User: The target is a glycosyltransferase family 4 protein from Alphaproteobacteria.

Target sequence: MRCLFLAPLKSPDHPTPSGERTMARLFVKLLENIGYQVELASHLRSFVPDPDTADWHALREDAAAEIERLLAGATDRPAACVFTYHVYYKAPDLIGPALAARLGVPYVIAEPSRAPKRAVGRFAEGHALAEHAIDAARLLLTPTAADREMLDRLKPPGQLVADLKPFINLREWPDAPRRRVSAMGAPVRSVRPVRLVSVAMMRDGDKLASYRQLAAALEMLRVEDWTLDIVGDGPARGAVEAAFAPLGERVTFHGALTDRAALGACLSGSDIFVWPGVNEAFGVVYLEAQARGLACVAGAYGGISDTMQVGRTGLLTPTGDVPAFAEAVRGLIIDTRKRQLMGADAARFIAEERDLPVAAATLLRAFAEAGIALPETDH

Starting binder: MSEKEADIELMAALVDWYVDYGYGNPELKELFEDIMQAFEDYLGIDYEEVVDYLDDKYGVDSDDEE

The two are predicted to dock like this:
Amino acid sequence: MRCLFLAPLKSPDHPTPSGERTMARLFVKLLENIGYQVELASHLRSFVPDPDTADWHALREDAAAEIERLLAGATDRPAACVFTYHVYYKAPDLIGPALAARLGVPYVIAEPSRAPKRAVGRFAEGHALAEHAIDAARLLLTPTAADREMLDRLKPPGQLVADLKPFINLREWPDAPRRRVSAMGAPVRSVRPVRLVSVAMMRDGDKLASYRQLAAALEMLRVEDWTLDIVGDGPARGAVEAAFAPLGERVTFHGALTDRAALGACLSGSDIFVWPGVNEAFGVVYLEAQARGLACVAGAYGGISDTMQVGRTGLLTPTGDVPAFAEAVRGLIIDTRKRQLMGADAARFIAEERDLPVAAATLLRAFAEAGIALPETDH
Amino acid sequence: MSEKEADIELMAALVDWYVDYGYGNPELKELFEDIMQAFEDYLGIDYEEVVDYLDDKYGVDSDDEE
């Protein structure tokens, strides 16, 4: 049984790493795990970050050509659905709705966003195209409570909306870290700096804003005993280094760690994951840190709250509130027991609720409810 | 709060109204567009500045595109 996969913003085999590509690959793995043969139906990218330079006519013609190519292809194996990862006003799905209709199969979207405030203004055409795709889907899978509200409010008759919260595939990481403390709770190190860690690209805009908020917060914590490991690189590296320069030798820059084993070791060697997350949609990095037993401190941006159990596995502070962020970090620095319990709860949360097998069970239930043909299981 | 910040907050409240009550209704969409155009013309504030303000305030709609 085939599943025709589309990723209008960024294909899972696109050469440039990003959180977007990571999630697209996770959805391919998820569909394969439940037994589909996943086919990347098209590499056509409908990403239009600047609508003033957009040629929507040319993109529609390219999409039409892709649809005819896919329909003309010989196949002896039926498709169960057309499955699109991520549809919103900057990257509408120009292929999925018509392809699914022409094949007579369900259309499914994971991570649709209606973004009603974009219905007006310079993004209005891309928004209308995205709304068309969202309205055509039989099943929507949403990662965040924020996006869910508008999807529920405006769903066409007969459309199903299901939660599929952010997840990771623990099997692709080195074995889950064991805490270096005994089962009796003894800390690995009794009197030493608390090791803070951040993992993010170094780009202008929201990433740089997050780094600046973090640096400002840690300036308020000079009397506390901590170190910071920063994992990441990018064009804004110089600005990030300048923001952290007043903190001196407490801060270590590791560059990008693209190897999962190296990143996993860095996270496992740390105590608290600290990242304000300015305007993050949800941030896969919060799942990755929690999987390694780190409590997280973040701002309450976007869907970050859907990546954790607030108050139990991590702390959220008001957006833009640097003093509140600093106080949340301080609270975890000074209270070893709370920090360690929160980290243990974080690892358990990911293993029990946000690992790929749990997401697979959710997807199977949603597909069954939507009447989507399920693959035969081998056992 | 500056006069521009107060004007942006007023326009943002109208966006919130449209999102909550008008979205999905073509007649209300036209009315909302006319109202926002009038505010843009009178106040000199671009609709995109208002949307940017709302994105910063609520932390939704963050993107990972390149």
């Amino acid at each position: 049984m085939r599943c025709l996969f589309l990723a209008p913003l960024k294909s899972p085999d696109h050469p440039t790493p990003s959180g977007e590509r990571t999630m697209a690959r996770l959805f391919v793995k998820l569909l394969e795990n439940i037994g589909y043969q996943v086919e990347l139906a098209s590499h056509l990218r409908s990403f239009v970050p600047d609508p003033d330079t957009a040629d929507w006519h040319a993109l529609r013609e390219d999409a039409a050509a892709e649809i005819e190519r896919l329909l003309a292809g010989a196949t002896d194996r039926p498709a169960a659905c057309v499955f699109t990862y991520h549809v919103y006003y900057k990257a509408p799905d120009l292929i999925g709705p018509a392809l699914a209709a022409r094949l007579g199969v369900p259309y499914v979207i994971a991570e649709p966003s209606r973004a009603p405030k974009r219905a007006v203004g310079r993004f209005a055409e891309g928004h209308a195209l995205a709304e068309h795709a969202i309205d055509a889907a039989r099943l929507l899978l949403t990662p965040t409570a924020a996006d869910r509200e508008m999807l529920d409010r405006l769903k066409p008759p007969g459309q199903l909306v299901a939660d599929l919260k952010p997840f990771i595939n623990l099997r692709e990481w080195p074995d889950a870290p064991r805490r270096r403390v005994s089962a009796m709770g003894a800390p690995v190190r009794s009197v030493r700096p608390v090791r803070l860690v951040s993992v993010a690209m170094m780009r202008d805009g929201d990433k740089l804003a997050s780094y600046r908020q973090l640096a400002a917060a840690l300036e308020m914590l000079r009397v506390e005993d901590w170190t910071l490991d920063i994992v990441g690189d990018g064009p804004a590296r110089g600005a990030v280094e300048a923001a952290f320069a007043p903190l001196g030798e407490r801060v270590t820059f590791h560059g990008a760690l693209t190897d999962r084993a190296a990143l996993g070791a860095c996270l496992s060697g740390s105590d608290i994951f600290v990242w304000p997350g300015v305007n993050e949609a949800f941030g896969v990095v919060y799942l990755e840190a929690q999987a390694r037993g780190l409590a997280c401190v973040a701002g309450a941006y976007g869907g970050i709250s859907d990546t954790m159990q607030v108050g139990r596995t991590g702390l959220l502070t008001p957006t833009g509130d640097v003093p509140a962020f600093a106080e949340a970090v301080r609270g975890l620095i000074i209270d070893t027991r709370k920090r360690q319990l929160m980290g243990a709860d974080a690892a358990r949360f990911i293993a029990e609720e946000r690992d790929l097998p749990v997401a697979a069970a959710t997807l199977l239930r949603a597909f069954a409810e939507a009447g989507i043909a399920l693959p035969e299981t081998d056992h | 709060m500056s006069e521009k910040e107060a004007d942006i907050e007023l326009m943002a409240a109208l966006v919130d109204w449209y999102v909550d009550y008008g979205y999905g209704n073509p007649e209300l969409k036209e009315l909302f567009e006319d109202i926002m155009q009038a505010f843009e013309d009178y106040l000199g504030i671009d609709y995109e500045e208002v949307v940017d303000y709302l994105d910063d305030k609520y932390g939704v709609d963050s993107d990972d595109e390149e």

Model: All structures and binding changes here are computed predictions, not measurements.

User: Is the binder worse after Glu65→Ala?

Model: No, it is predicted to bind about the same, so the starting sequence remains the working design. In the binder's tail, Ala65 gives up a salt bridge to target Lys90, still touches target Phe47 and gains a backbone hydrogen bond to target Arg45. That salt bridge seems dispensable.

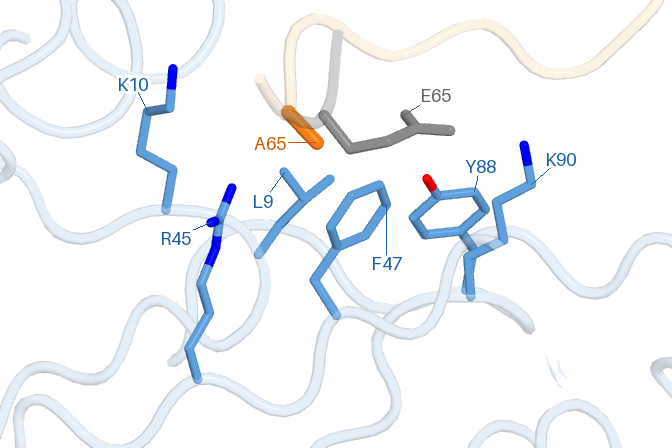
Glu65→Ala near target Arg45, Phe47 and Lys90, with the old side chain gray, the new one orange and target residues blue. The close-ups each come from a single predicted structure, whose polar contacts are dashed; the description keeps to bonds found in a majority of the models.

User: Do Tyr23→Phe, Glu48→Asp and Asp63→Phe together loosen its hold?

Model: No, the predicted hold becomes firmer, and this is the new working design. Loop residue Phe23 loses the hydroxyl's hydrogen bonds to target His127 and Glu131, but stays against Pro116, His127, Met150 and Leu154 and adds Arg114 and Ala119. Asp48, in the third helix, keeps the salt bridge to target Arg118. In the tail, Phe63 trades a salt bridge with target Lys90 for packing against Asn279, Glu280, Ala281 and Gly302. Broader packing may explain the gain, though no change is tested alone.

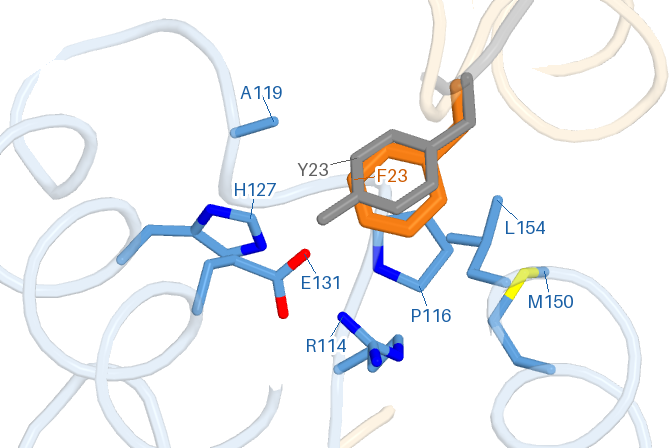
Tyr23→Phe among target Pro116, His127, Glu131, Met150 and Leu154.

User: Would Tyr21→Arg with Tyr47→Phe leave the binder stronger or weaker?

Model: Much weaker, by prediction, so both are dropped. No reliable bound arrangement emerges. Binder Tyr21 has no lasting target contact, whereas Tyr47, in the third helix, rests on target Val120 and Gly121 and hydrogen-bonds to the Lys117 backbone. Phenylalanine lacks the hydroxyl for that bond, a plausible cause, but Arg21 could also contribute.

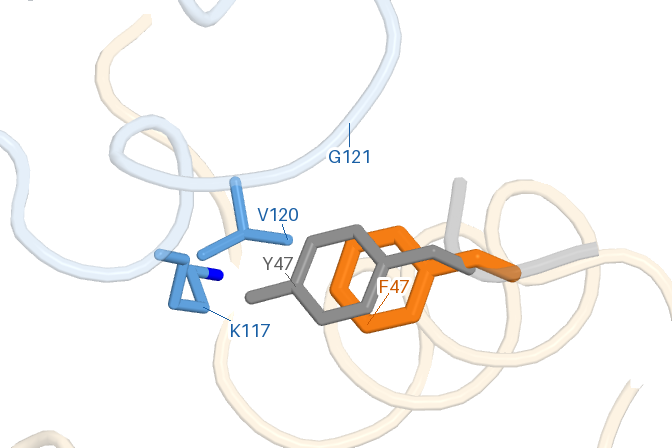
Tyr47→Phe beside target Lys117, Val120 and Gly121.

User: What's the verdict on Glu65→Asp plus Glu66→Ile?

Model: Neutral: predicted binding is essentially unchanged, and the working design stays. The two tail residues roughly swap partners. Position 65 moves from target Leu9 and Glu20 to Arg203, while position 66 loses its Arg203 salt bridge and settles against Leu9, Lys10 and Glu20. The tail seems able to rearrange at little cost.

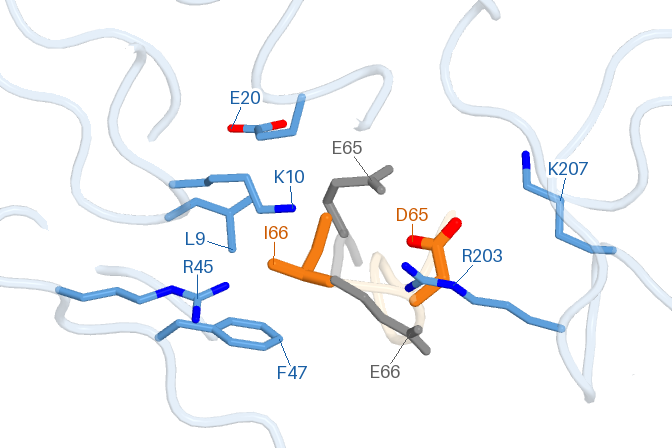
Glu65→Asp and Glu66→Ile near target Leu9, Lys10, Glu20 and Arg203.

User: Is it a poorer binder with Val60→Pro and Glu65→Asp?

Model: No, it is expected to bind better, and both changes are kept. Pro60 touches target Asn279 as valine did, while Asp65 shifts from target Leu9 and Glu20 to Gly19. Binder Asp61 also gains contact with target Pro116. Proline may stiffen the start of the tail usefully, but the credit belongs to the pair.

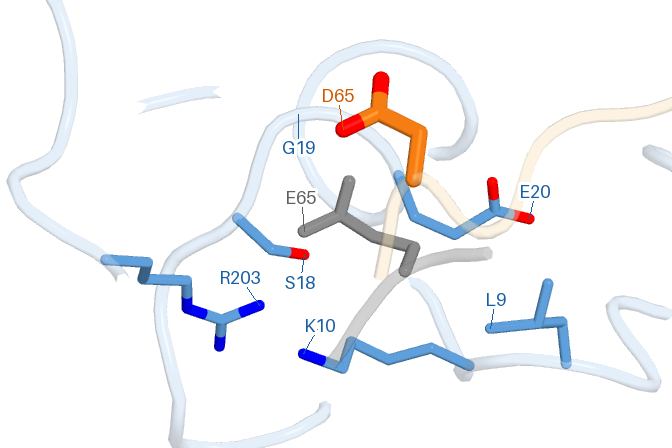
Glu65→Asp near target Leu9, Gly19 and Glu20.

User: Do Glu33→Leu and Asp61→Gly weaken the grip?

Model: Yes, the modelled grip is far weaker, so neither is kept. Leu33, in the second helix, still meets target Val120. Binder Asp61, however, lay along target Ala115, Pro116 and Lys117, with a salt bridge and hydrogen bond to Lys117; glycine only grazes the region around target Asn279. The binder shifts, and its Phe23 and Phe32 lose packing. Removing the aspartate is the likelier cause.

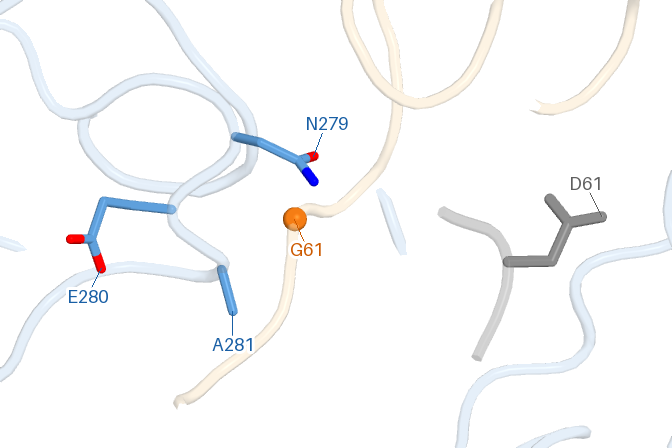
Asp61→Gly near target Asn279, Glu280 and Ala281, with the old binder laid onto the new pose.

User: Hypothetically, would Asp20→Lys help or hurt?

Model: It is predicted to help, and joins the working design. In the first helix, Asp20 only brushes target Arg153, while Lys20 hydrogen-bonds to it through the binder's backbone. Tail contacts also reshuffle. Since that bond needs no lysine side chain, the contacts don't fully explain the gain.

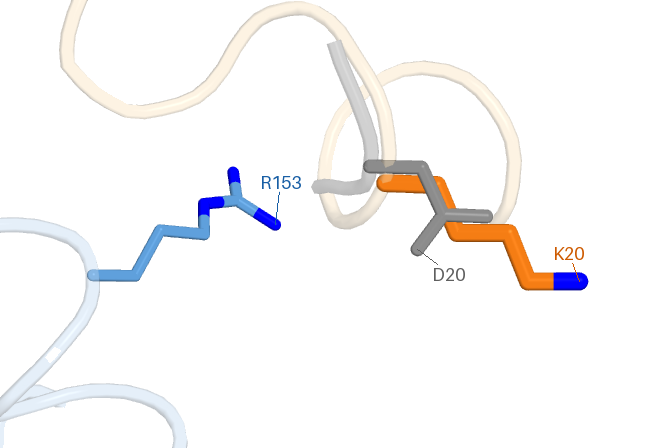
Asp20→Lys beside target Arg153.

User: How does Asp61→Val fare?

Model: Unfavourably, with weaker predicted binding, so Asp61 stays. Valine retains contact with target Ala115 but loses the backbone hydrogen bond to Ser113 and every link to Lys117, including the salt bridge. As with glycine, the result suggests that this spot prefers a polar, acidic side chain.

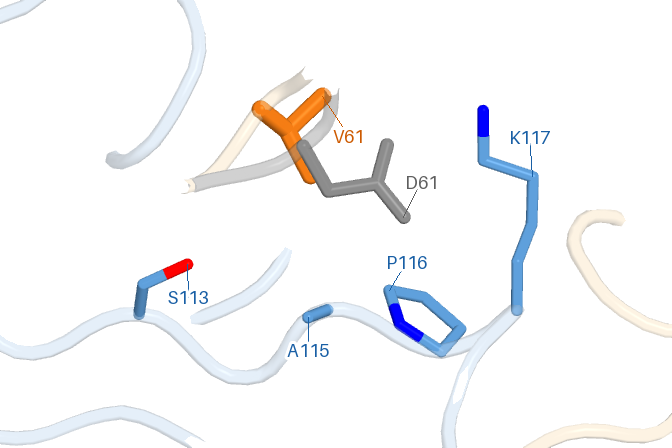
Asp61→Val beside target Ser113, Ala115, Pro116 and Lys117.

User: Is binding worse after Val19→Tyr and Tyr47→Arg?

Model: Yes, the prediction is far worse, with no trustworthy placement of the binder, and both are discarded. Val19, in the first helix, fits against target Pro116 and Lys117, where tyrosine may be too bulky. Arg47 replaces the ring lying on target Val120 and Gly121 with a positive charge near Lys117. Either could be responsible.

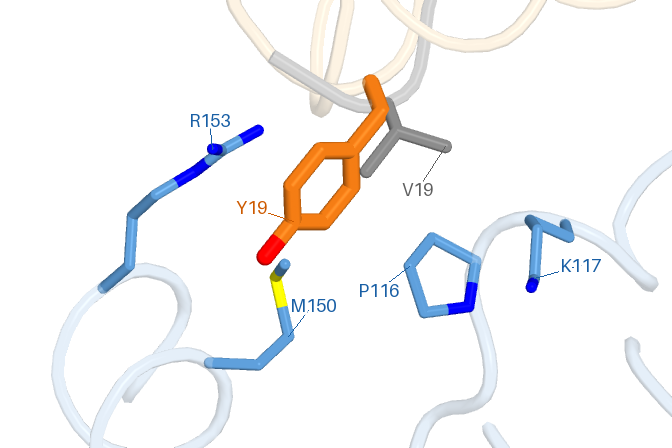
Val19→Tyr near target Pro116, Lys117, Met150 and Arg153, with the variant laid onto the earlier design's pose.

User: Do Ala12→Gly and Glu66→Asn reduce the hold?

Model: No, the computed hold strengthens, making this the working design. Position 12, in the first helix, has no stable target contact either way. The last residue leaves target Leu9, Lys10, Arg45 and Phe47 to touch Lys207 and hydrogen-bond with Glu280, an acid that neutral asparagine should suit better than glutamate. Binder Asp64 also regains a salt bridge to target Lys90. The two changes' contributions can't be separated.

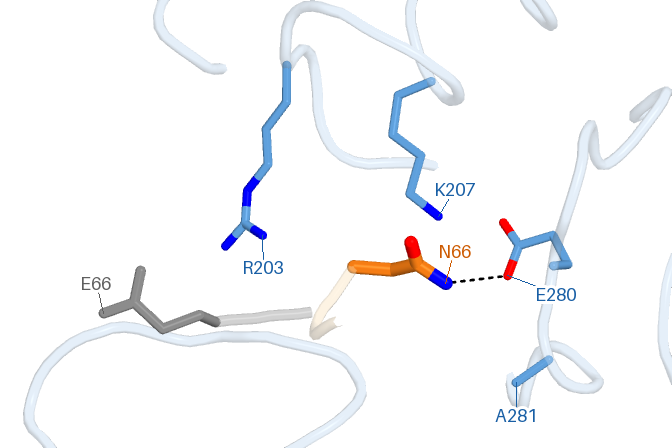
Glu66→Asn near target Lys207 and Glu280, with the old binder laid onto the new pose.

User: Would Ser62→Arg with Asp65→Ser be a step forward or back?

Model: A large step back in predicted binding, so neither is adopted. Position 62 moves from target Tyr88 to Ser113. Binder Asp65 had a salt bridge to target Lys10 and hydrogen bonds with Ser18, Glu20 and Arg203; serine merely skims His86. Binder Asn66 loses its contacts too. Making the tail less negative may unsettle it among the target's basic residues, although alanine was tolerated at 65 in the starting design.

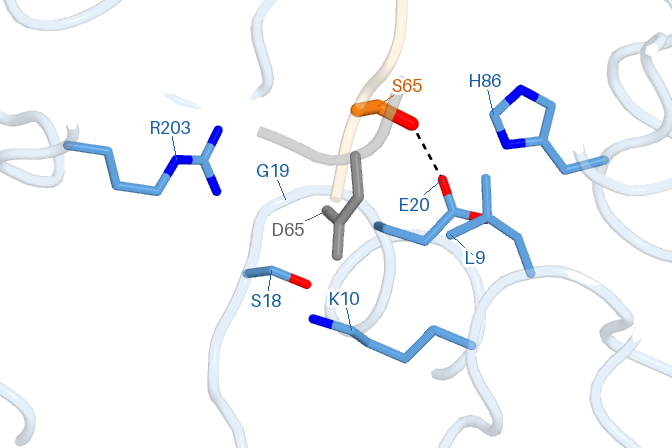
Asp65→Ser near target Lys10, Ser18, Glu20, His86 and Arg203.

User: What's the verdict on Lys4→Arg?

Model: Neutral, with similar predicted binding, so Lys4 stays. This first-helix position keeps its positive charge and makes no persistent target contact with either residue.

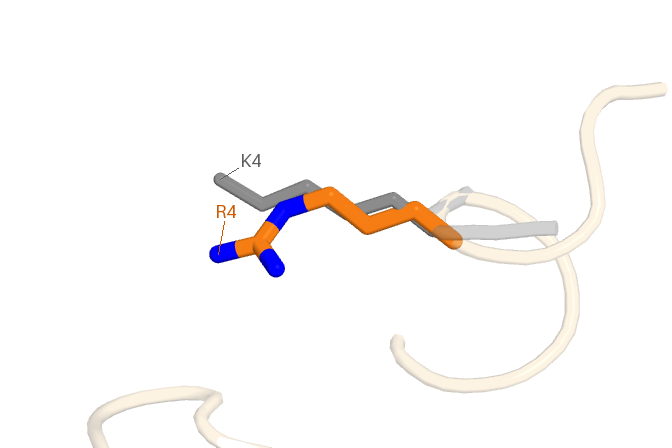
Lys4→Arg, with no target residue close enough to be drawn.

User: Does Val15→His make a worse binder?

Model: Yes, much worse by prediction, and it is rejected. Val15, in the first helix, sits against target Lys117; with histidine, no dependable complex is found. A larger, polar ring probably fits poorly where valine can nestle against the lysine's hydrocarbon stem.

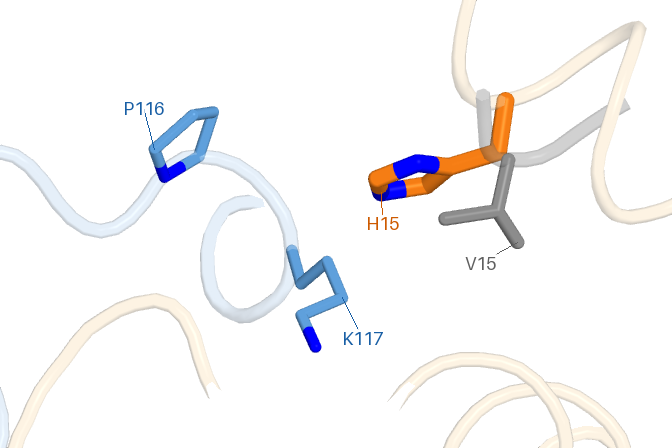
Val15→His beside target Pro116 and Lys117.

User: Do Val15→Ala, Glu33→Asp and Pro60→Gly loosen the hold?

Model: Yes, the predicted hold is greatly reduced, and the working design stands. Ala15 still touches target Lys117, Asp33 still touches target Val120, and Gly60 swaps packing for a backbone hydrogen bond with target Asn279. But binder Asp55, Gly59 and Asp61 lose polar links to target Lys117, and new salt bridges, including one from binder Asp16 to that lysine, apparently don't compensate. A smaller residue at 15 or a floppier tail could be to blame.

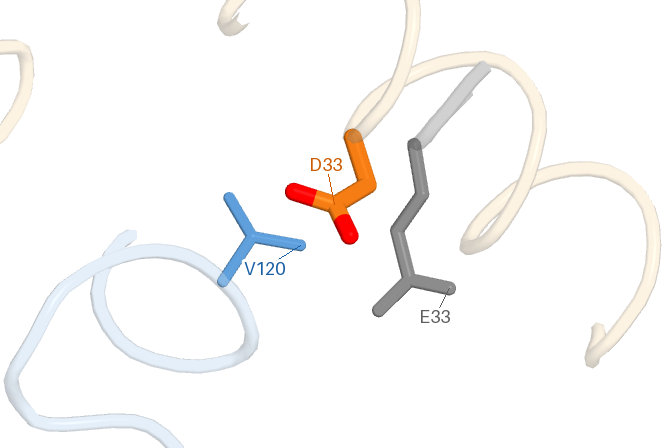
Glu33→Asp beside target Val120.

User: Would Lys4→Arg, Glu33→Gln and Phe39→Leu improve or worsen binding?

Model: Neither, according to the prediction, so they aren't carried forward. Binder positions 4 and 39 have no regular target contact before or after. Gln33 lies against target Val120 as glutamate did, suggesting that this contact needs no charge.

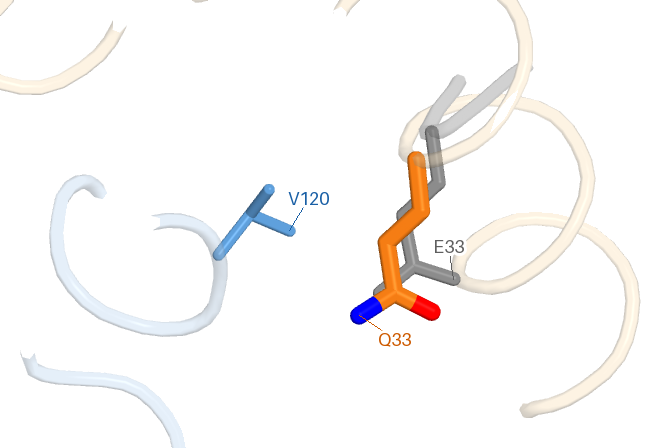
Glu33→Gln beside target Val120.

User: And the verdict on Ala38→Glu?

Model: Neutral. Expected binding is about the same, and Ala38 stays. Neither side chain at this second-helix position engages the target consistently, so the added charge seems to matter little.

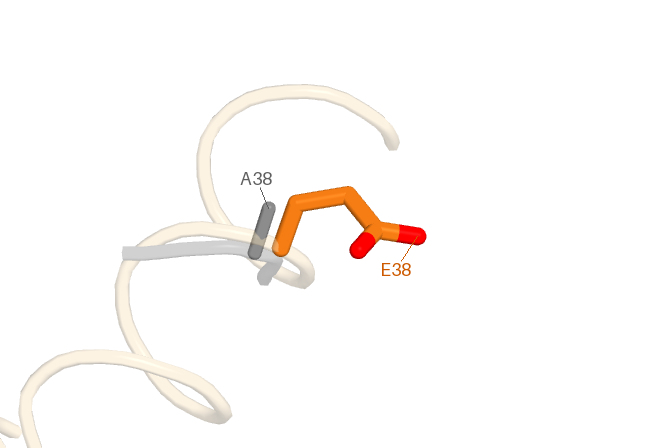
Ala38→Glu, with no target residue close enough to be drawn.

User: Which candidate is best overall, and what does this target want?

Model: The best carries Ala12→Gly, Asp20→Lys, Tyr23→Phe, Glu48→Asp, Val60→Pro, Asp63→Phe, Glu65→Asp and Glu66→Asn. It is predicted to bind far better than the start, with a confidently modelled interface.

Final sequence: MSEKEADIELMGALVDWYVKYGFGNPELKELFEDIMQAFEDYLGIDYDEVVDYLDDKYGPDSFDDN

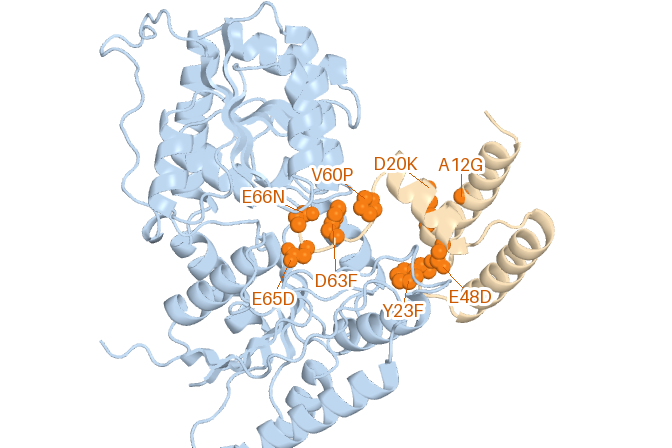
The final complex, with the target pale blue, the binder pale orange and side chains that differ from the start shown as orange spheres.

The predictions favor a binder that wraps the target loop from Arg114 to Arg122. That means compact hydrophobic Val15 and Val19 against target Pro116 and Lys117, Tyr47 packing on target Val120 and hydrogen-bonding to the Lys117 backbone, and Phe23 reaching target His127, Met150 and Leu154. Binder Asp48, Asp52 and Asp55 supply negative charge for target Arg118, with Asp55 and Asp61 also engaging Lys117. Lysine is preferred to aspartate at binder position 20.

In the tail, they favor Pro60 and aromatic Phe63 near target Asn279, acidic Asp64 and Asp65 facing target Lys90 and Lys10, and neutral Asn66 by target Glu280, though none is tested alone.

The clearest things to avoid are histidine at binder position 15 and valine in place of Asp61. Combinations that replace Tyr47, enlarge Val19, put glycine at 60 or 61, or pair Arg62 with Ser65 also fare badly in the predictions, while the changes tried at 4, 38 and 39 offer little.